# Editing a minibinder against a Vibrio YbaK domain protein

Target, a YbaK/aminoacyl-tRNA synthetase-associated domain-containing protein from Vibrio: MKTNPIIQTRITQYLSEQQVPFHLLPHKTPAISIEDAARQRGISPSMMVKCILLKDMGGCYVLACVSGNDQTDPRKVRAVLSSRRITCASAQEVESVTGYSIGCVAPILLNTTIPIIFDKKIISLEHVTISSGSNMAGVELNLDDLLKLASPTISEISRQNPTQN

Starting minibinder, 79 residues: QAFRIPLSERDSRRVVEAVRSGRPDPPWTLARARLPDGTFRGLFDEDLQLVYVVVDGRAQVLPKRRLLALGPRALEILR

Backbone model:
């Protein structure tokens, strides 16, 4: 039986080393979806940064990040990349390229230097959560700090949601 | 601290064209931003409360609240 319930990950260690303020948001059980993670963290999904690894026909990768309330629109991502067909990367590719498991991808400390795109709706937030790299916790930090660490390009890449226009 | 982030090339072109046209479609409105490195034309996005600024022919984005942290005259909405 472990005597230390506090979760330490590469991300939490990195944020501490960079002197970036953050809050660990532990889960009681392994998160199984974005909605489950939001519930366990006690936050709105709109504060969550959800990342998906995409691959173009030429084998180049991009990390597309949207609010947890939104879905990534592949058509908009193709337009940003100027006309390549794109697909979701396999679970094996996610692990090898990013160093994270599917469902636990964060937009920092990636195994491979790849372009990162944040949806413009994320920029309206003050605080966000990202994966800790573990399905047992999220990490809350200031958006400005995340932007400095991740160095993303900003674009409109989420599907239109007609309920709040 | 008025932290500005570059838009993708595609989104930058859309912003630049909308500013140049002088008649952007809602939710965009023409705006002027007064920043430490100069005064720039841009757009205000009413729905997302974001400001786009055009610098050297390319667009950058920041939230309205970060721009107004520089002072009440940092943002001028032109229509």
């Amino acid at each position: 039986m472990k005597t230390n319930p506090i979760i330490q990950t590469r991300i939490t260690q990195y944020l501490s080393e960079q002197q970036v303020p953050f809050h660990l948001l532990p889960h009681k059980t392994p998160a199984i979806s974005i909605e489950d993670a939001a519930r366990q963290r006690g936050i709105s999904p709109s504060m969550m940064v959800k990342c998906i690894l995409l691959k173009d026909m030429g084998g180049c990768y991009v990390l597309a990040c949207v609010s947890g309330n939104d879905q990534t629109d592949p058509r908009k991502v193709r337009a940003v990349l100027s006309s390549r067909r794109i697909t979701c990367a396999s679970a094996q590719e996610v692990e090898s390229v990013t160093g994270y498991s599917i469902g636990c991808v964060a937009p920092i400390l990636l195994n491979t230097t790849i372009p990162i795109i944040f949806d413009k709706k994320i920029i309206s937030l003050e605080h966000v959560t990202i994966s800790s790299g573990s399905n047992m916790a999220g990490v809350e930090l200031n958006l400005d700090d995340l932007l400095k660490l991740a160095s993303p390009t900003i674009s409109e890449i989420s599907r239109q949601n007609p309920t709040q226009n | 601290q008025a932290f500005r982030i570059p838009l993708s090339e595609r989104d930058s072109r859309r912003v630049v064209e909308a500013v140049r046209s002088g008649r952007p479609d809602p939710p965009w409105t023409l705006a002027r931003a007064r920043l430490p490195d100069g005064t720039f034309r841009g757009l205000f996005d009413e729905d997302l409360q974001l400001v786009y600024v055009v610098v050297d022919g390319r667009a950058q984005v920041l939230p309205k609240r970060r721009l107004l942290a520089l002072g009440p005259r940092a943002l001028e909405i032109l229509r």

The site on the target combines the hydrophobic residues Ile123, Leu147 and Ile154 with polar and charged ones, including Lys120, Glu126, Asp144, Ser155 and Glu156. The binder's N-terminal loop runs along the target strand at Ile154, to which its Pro6 and Ser8 make backbone hydrogen bonds. The binder's strands and second helix meet the region around target Ile123 and Asp144.

All structures and binding effects here are computed, not measured. Each mutant is made from the best design so far and compared with it.

## 1. D47E

The D47E mutant is predicted to bind the target about as well. Neither Asp nor the longer Glu makes a lasting target contact from this binder loop, which probably explains the indifference. The starting design stays.

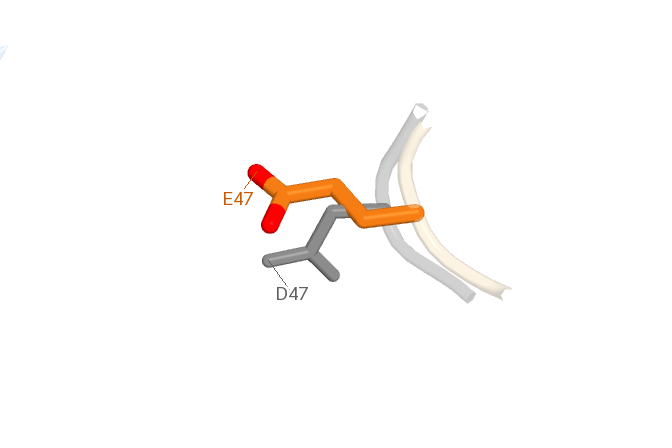
D47E, with the old side chain gray and the new one orange; target residues, blue in other close-ups, are too distant to appear. In every panel, a dashed line is a polar contact in that particular model; the description keeps to bonds found in a majority of the models.

## 2. I5N

With I5N, the target is expected to be held far more weakly. Binder Ile5 rests against target Leu147 and Ile154, whereas the Asn mutant has no reliable placement. A polar amide probably suits this hydrophobic patch poorly, and the edit is dropped.

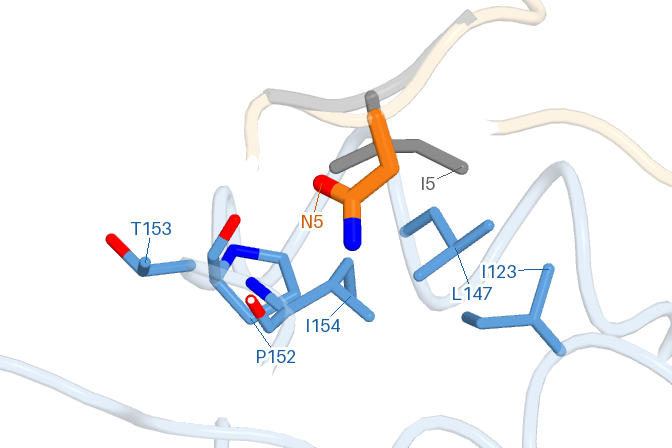
I5N laid onto the earlier pose, near target Leu147, Pro152 and Ile154.

## 3. R65F

R65F is a far weaker binder in the prediction and is set aside. Arg65, in the binder's second helix, forms a salt bridge with target Glu126 and a hydrogen bond to the Leu125 backbone. Phe can supply neither, a plausible cause, though the mutant's pose is uncertain.

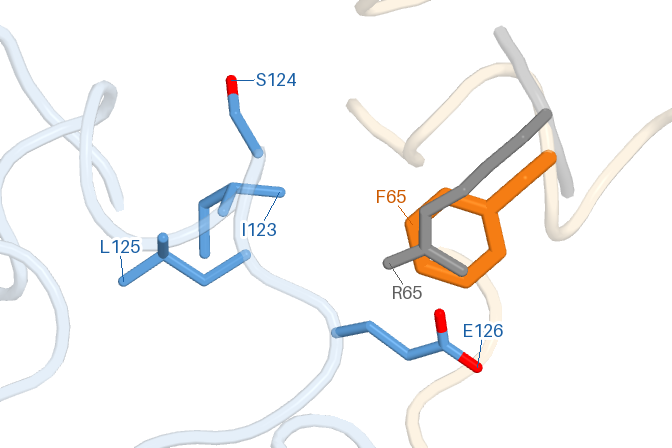
R65F beside target Ser124, Leu125 and Glu126.

## 4. L50I

Predicted binding rises with L50I. On the binder's third strand, Leu50 touches target Ile123, while Ile50 reaches Ser124 too. Binder Val61 and Arg66 also gain packing against target Ile123 and Asp144, respectively, although binder Leu48 loses its hydrogen bond to Ser124 and Arg65 its salt bridge to Glu126. Branching nearer the backbone may fit this surface better. L50I is carried forward.

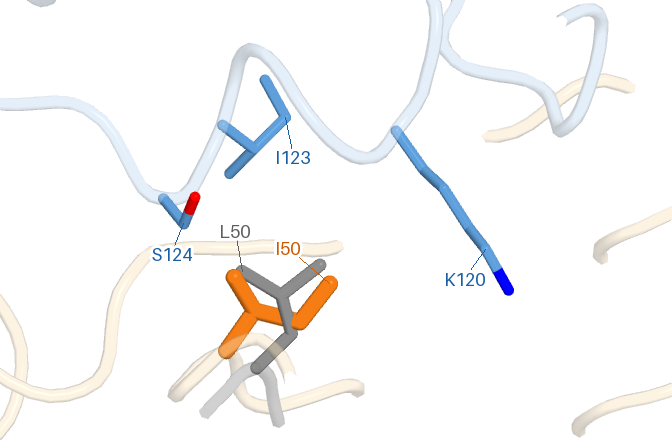
L50I with target Lys120, Ile123 and Ser124.

## 5. L48F

The L48F mutant is computed to bind far worse. Both side chains at this binder loop position lie against target Lys120 and Lys121, but with Phe, binder Ile50 loses target Ser124 and binder Val61 loses target Ile123. The bulkier ring may unsettle the neighbouring packing, so Leu48 stays.

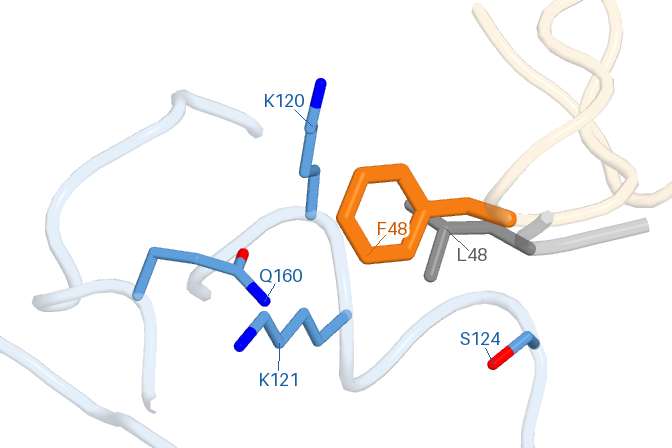
L48F near target Lys120, Lys121 and Ser124.

## 6. L48T and R65E

Should L48T and R65E be adopted, the predicted hold on the target becomes far weaker. Binder Leu48 leans on target Lys120 and Lys121, and binder Arg65 contacts Leu125 and Glu126 and now pairs with Asp144. The mutant yields no dependable pose. Glu may be repelled by these acidic residues and Thr offers less hydrophobic surface, but the effects cannot be separated. Neither edit is kept.

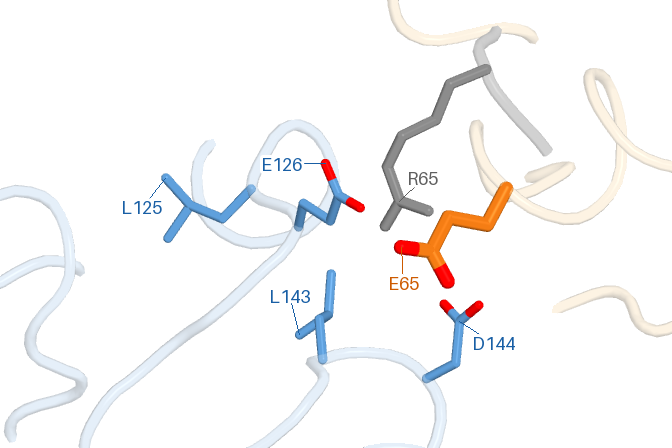
R65E laid onto the earlier pose, near target Leu125, Glu126 and Asp144.

## 7. D45N and Y52G

Together, D45N and Y52G make a far weaker predicted binder and are discarded. Binder Asp45 and Tyr52 only graze target Lys120, and the mutant cannot be placed with confidence. Such marginal contacts explain little. Gly in a strand may destabilize the binder's fold, and the lost negative charge could also matter.

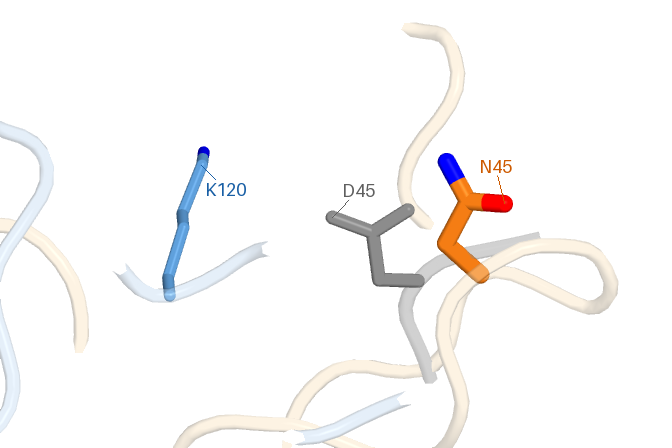
D45N laid onto the earlier pose, beside target Lys120.

## 8. F3Y and R66N

Given F3Y and R66N, modelled binding rises. In the binder's N-terminal loop, Tyr3 keeps the contacts of Phe with target Leu147 and Lys148. In its second helix, Asn66 hydrogen-bonds to target Asp144 in place of the Arg salt bridge. Binder Leu48 regains its hydrogen bond to target Ser124 and binder Pro63 meets Ile123, while Ile50 and Val61 lose touch with those target residues. Neither edit can be credited alone, and both are carried forward.

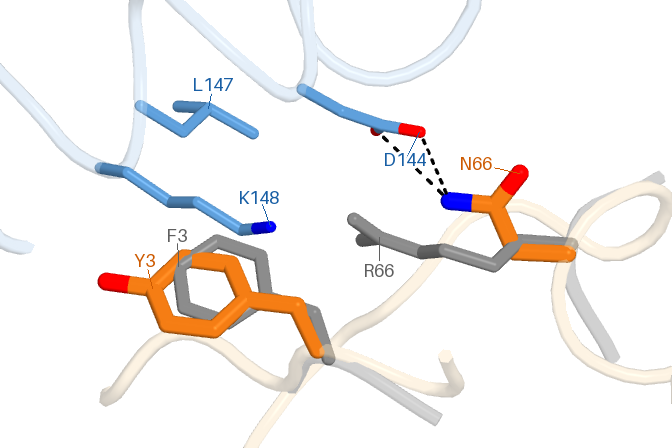
F3Y and R66N with target Asp144, Leu147 and Lys148.

## 9. I5A

The I5A mutant is predicted to bind better. Binder Ile5 touches target Leu147, Pro152 and Ile154. Ala5 keeps only Ile154, while binder Val61 returns to target Ile123. A small nonpolar residue may let the surrounding interface settle, which suggests that Asn suffers here from its polarity more than from lost bulk. I5A joins the best design so far.

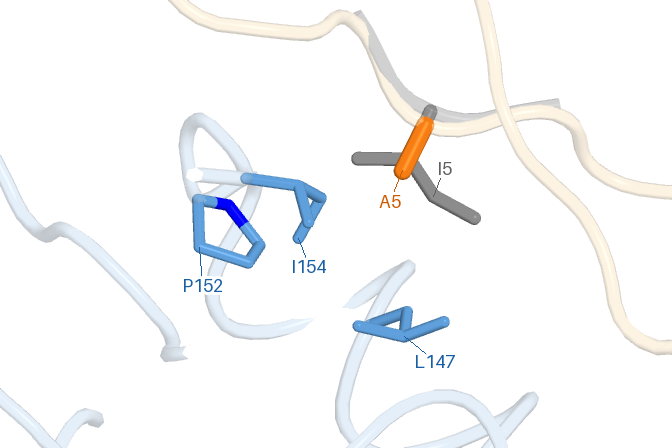
I5A beside target Leu147, Pro152 and Ile154.

## 10. D11E

With D11E, the target is expected to be held far more weakly. Asp11, in the binder's first helix, hydrogen-bonds to target Ser155 and the Glu156 backbone. Glu11 loses these bonds and sits near the like charge of Glu156. The extra methylene appears to carry the carboxylate past its partners, and Asp11 stays.

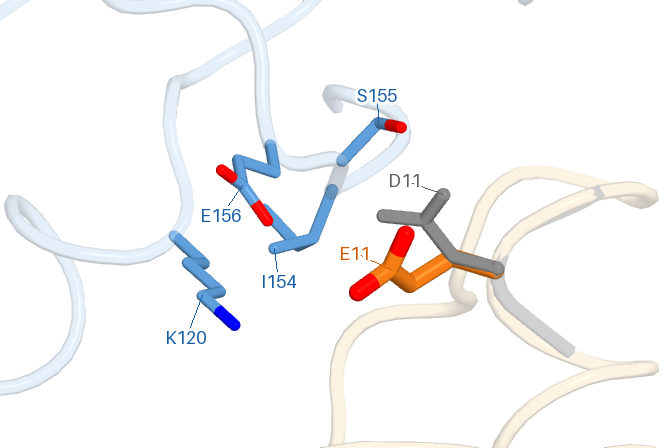
D11E near target Lys120, Ser155 and Glu156.

## 11. I50F

Relative to the best design so far, I50F is a weaker predicted binder. Binder Phe50 keeps target Ile123 but exchanges Ser124 for Lys120. Like Leu, it misses the Ser124 contact that Ile can make, suggesting that shape matters as well as hydrophobicity. Ile50 is retained.

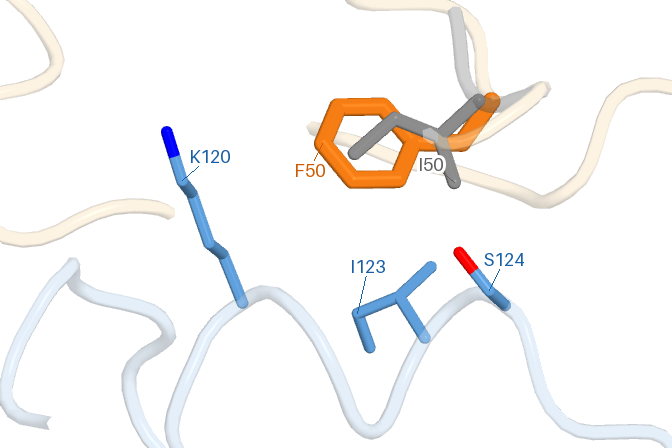
I50F with target Lys120, Ile123 and Ser124.

## 12. D11E and V61A

Computed binding drops sharply with D11E and V61A. Binder Glu11 now forms a salt bridge with target Lys120, but again lacks the hydrogen bonds of Asp and lies close to Glu156. On the binder's fourth strand, Ala61 gives up the packing of Val against target Ile123 and Ile154. Since D11E alone is very costly, the share due to V61A is unknown. Both are dropped.

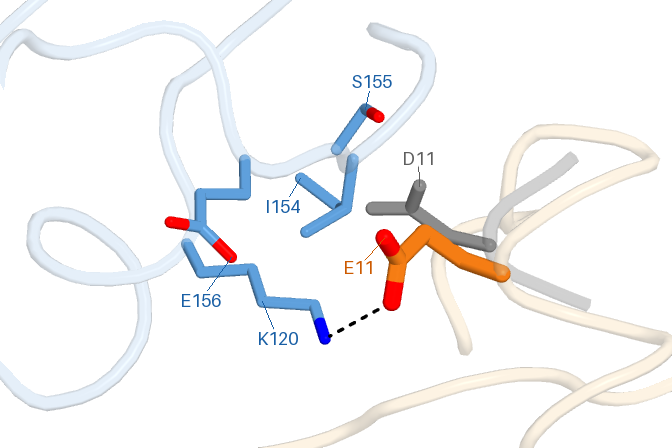
D11E in the double mutant, near target Lys120, Ser155 and Glu156.

## 13. D11N

The D11N mutant is predicted to bind far worse and is not kept. Binder Asn11 preserves the hydrogen bonds to target Ser155 and the Glu156 backbone, so the contacts do not explain the loss. A charged carboxylate may accept those bonds more strongly than a neutral amide does.

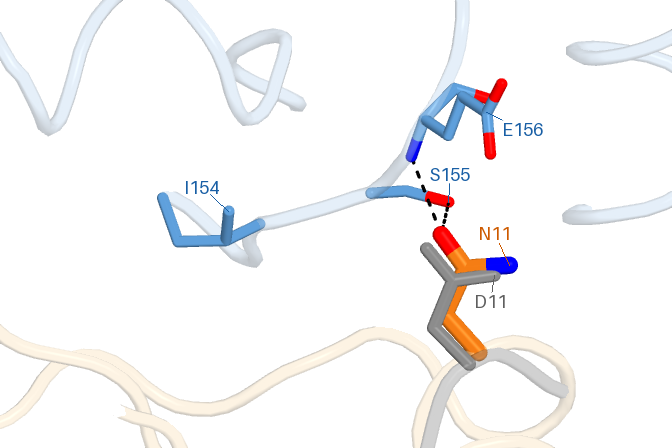
D11N beside target Ile154, Ser155 and Glu156.

## 14. R10Y and L48S

Should R10Y and L48S be adopted, the modelled hold on the target weakens. In the binder's first helix, Tyr10 adds target Val80 to the Ala79 contact of Arg. Binder Ser48 loses the packing of Leu against Lys120 and Lys121 and merely brushes Ser124. Gains elsewhere, including a salt bridge from binder Asp45 to target Lys120, do not compensate. The lost packing is a possible cause, but neither edit is isolated, and neither is kept.

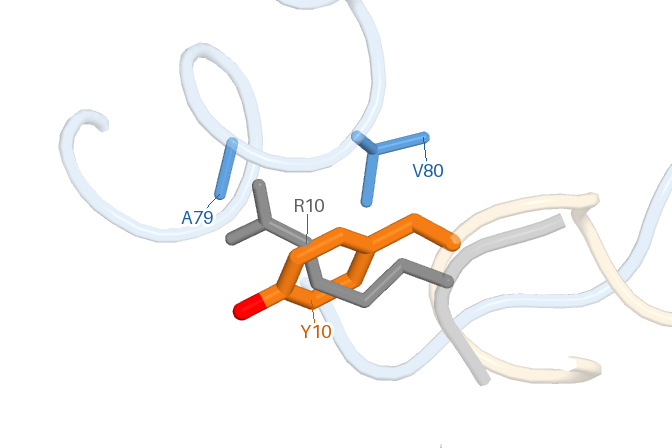
R10Y with target Ala79 and Val80.

## 15. L7G

L7G is computed to be a far weaker binder, with no trustworthy pose. Binder Leu7 only skims target Thr153 and Ile154, but it lies between Pro6 and Ser8, which bond to the Ile154 backbone. Gly may leave this segment too flexible, and the edit is rejected.

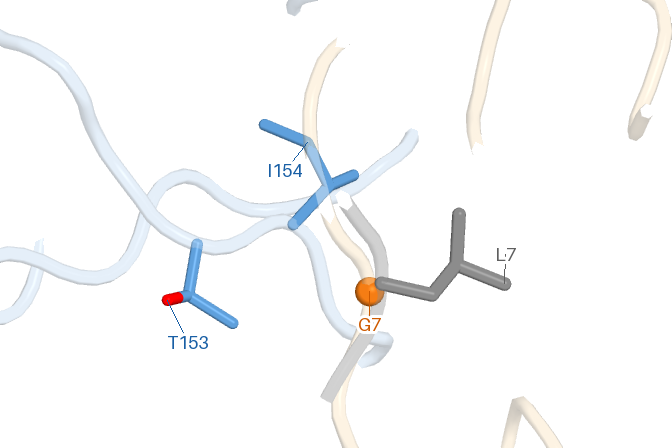
L7G laid onto the earlier pose, near target Thr153 and Ile154.

## 16. S8I

Given S8I, predicted binding drops steeply. In the binder loop, Ile8 keeps the backbone bond to target Ile154 and adds packing against Val80, Thr153 and Ser155, but loses the hydrogen bond to Ser155. The small hydroxyl seems to be worth more than the added bulk, so Ser8 stays.

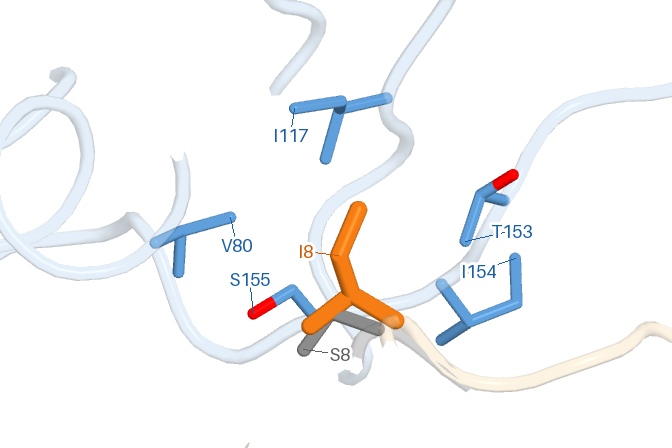
S8I among target Val80, Thr153, Ile154 and Ser155.

## 17. L7Q

The L7Q mutant is expected to bind far worse and is discarded. Its placement is unresolved, and the light contacts of binder Leu7 with target Thr153 and Ile154 hardly account for the loss. As Gly and Gln both fare poorly, the hydrophobic Leu may help hold the binder loop in shape.

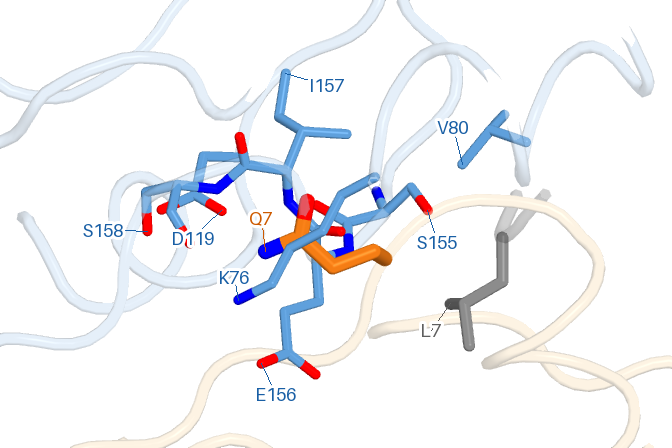
L7Q laid onto the earlier pose, with target Lys76, Val80, Ser155 and Glu156.

## The final design and what the target favors

The best design overall carries F3Y, I5A, L50I and R66N. It is predicted to bind far better than the start, with a confidently modelled interface.

Final sequence: QAYRAPLSERDSRRVVEAVRSGRPDPPWTLARARLPDGTFRGLFDEDLQIVYVVVDGRAQVLPKRNLLALGPRALEILR

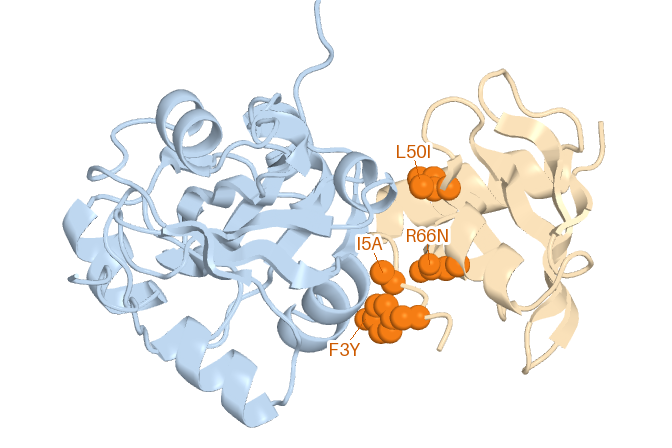
The final complex, with the target pale blue, the binder pale orange and the side chains that differ from the start as orange spheres.

The predictions favor a binder that pairs with the target's Ile154 backbone through Pro6 and Ser8, with Leu7 between them. Target Ser155 is best met by short polar side chains, binder Ser8 and Asp11, while binder Arg14 forms a salt bridge with target Glu156.

Around the hydrophobic patch, they favor modest nonpolar side chains on the binder: Ala5 against Ile154, Ile50 and Val61 against Ile123, and Leu48 against Lys120 and Lys121. Binder Arg65 suits the backbone and acidic residues near target Glu126. Binder Tyr3 on Leu147 and Asn66 on Asp144 are supported only as a pair.

On the binder, the predictions argue against Asn at position 5, Gly or Gln at 7, Ile at 8, a longer or neutral substitute for Asp11, Phe at 48 or 50, and removing the positive charge at 65.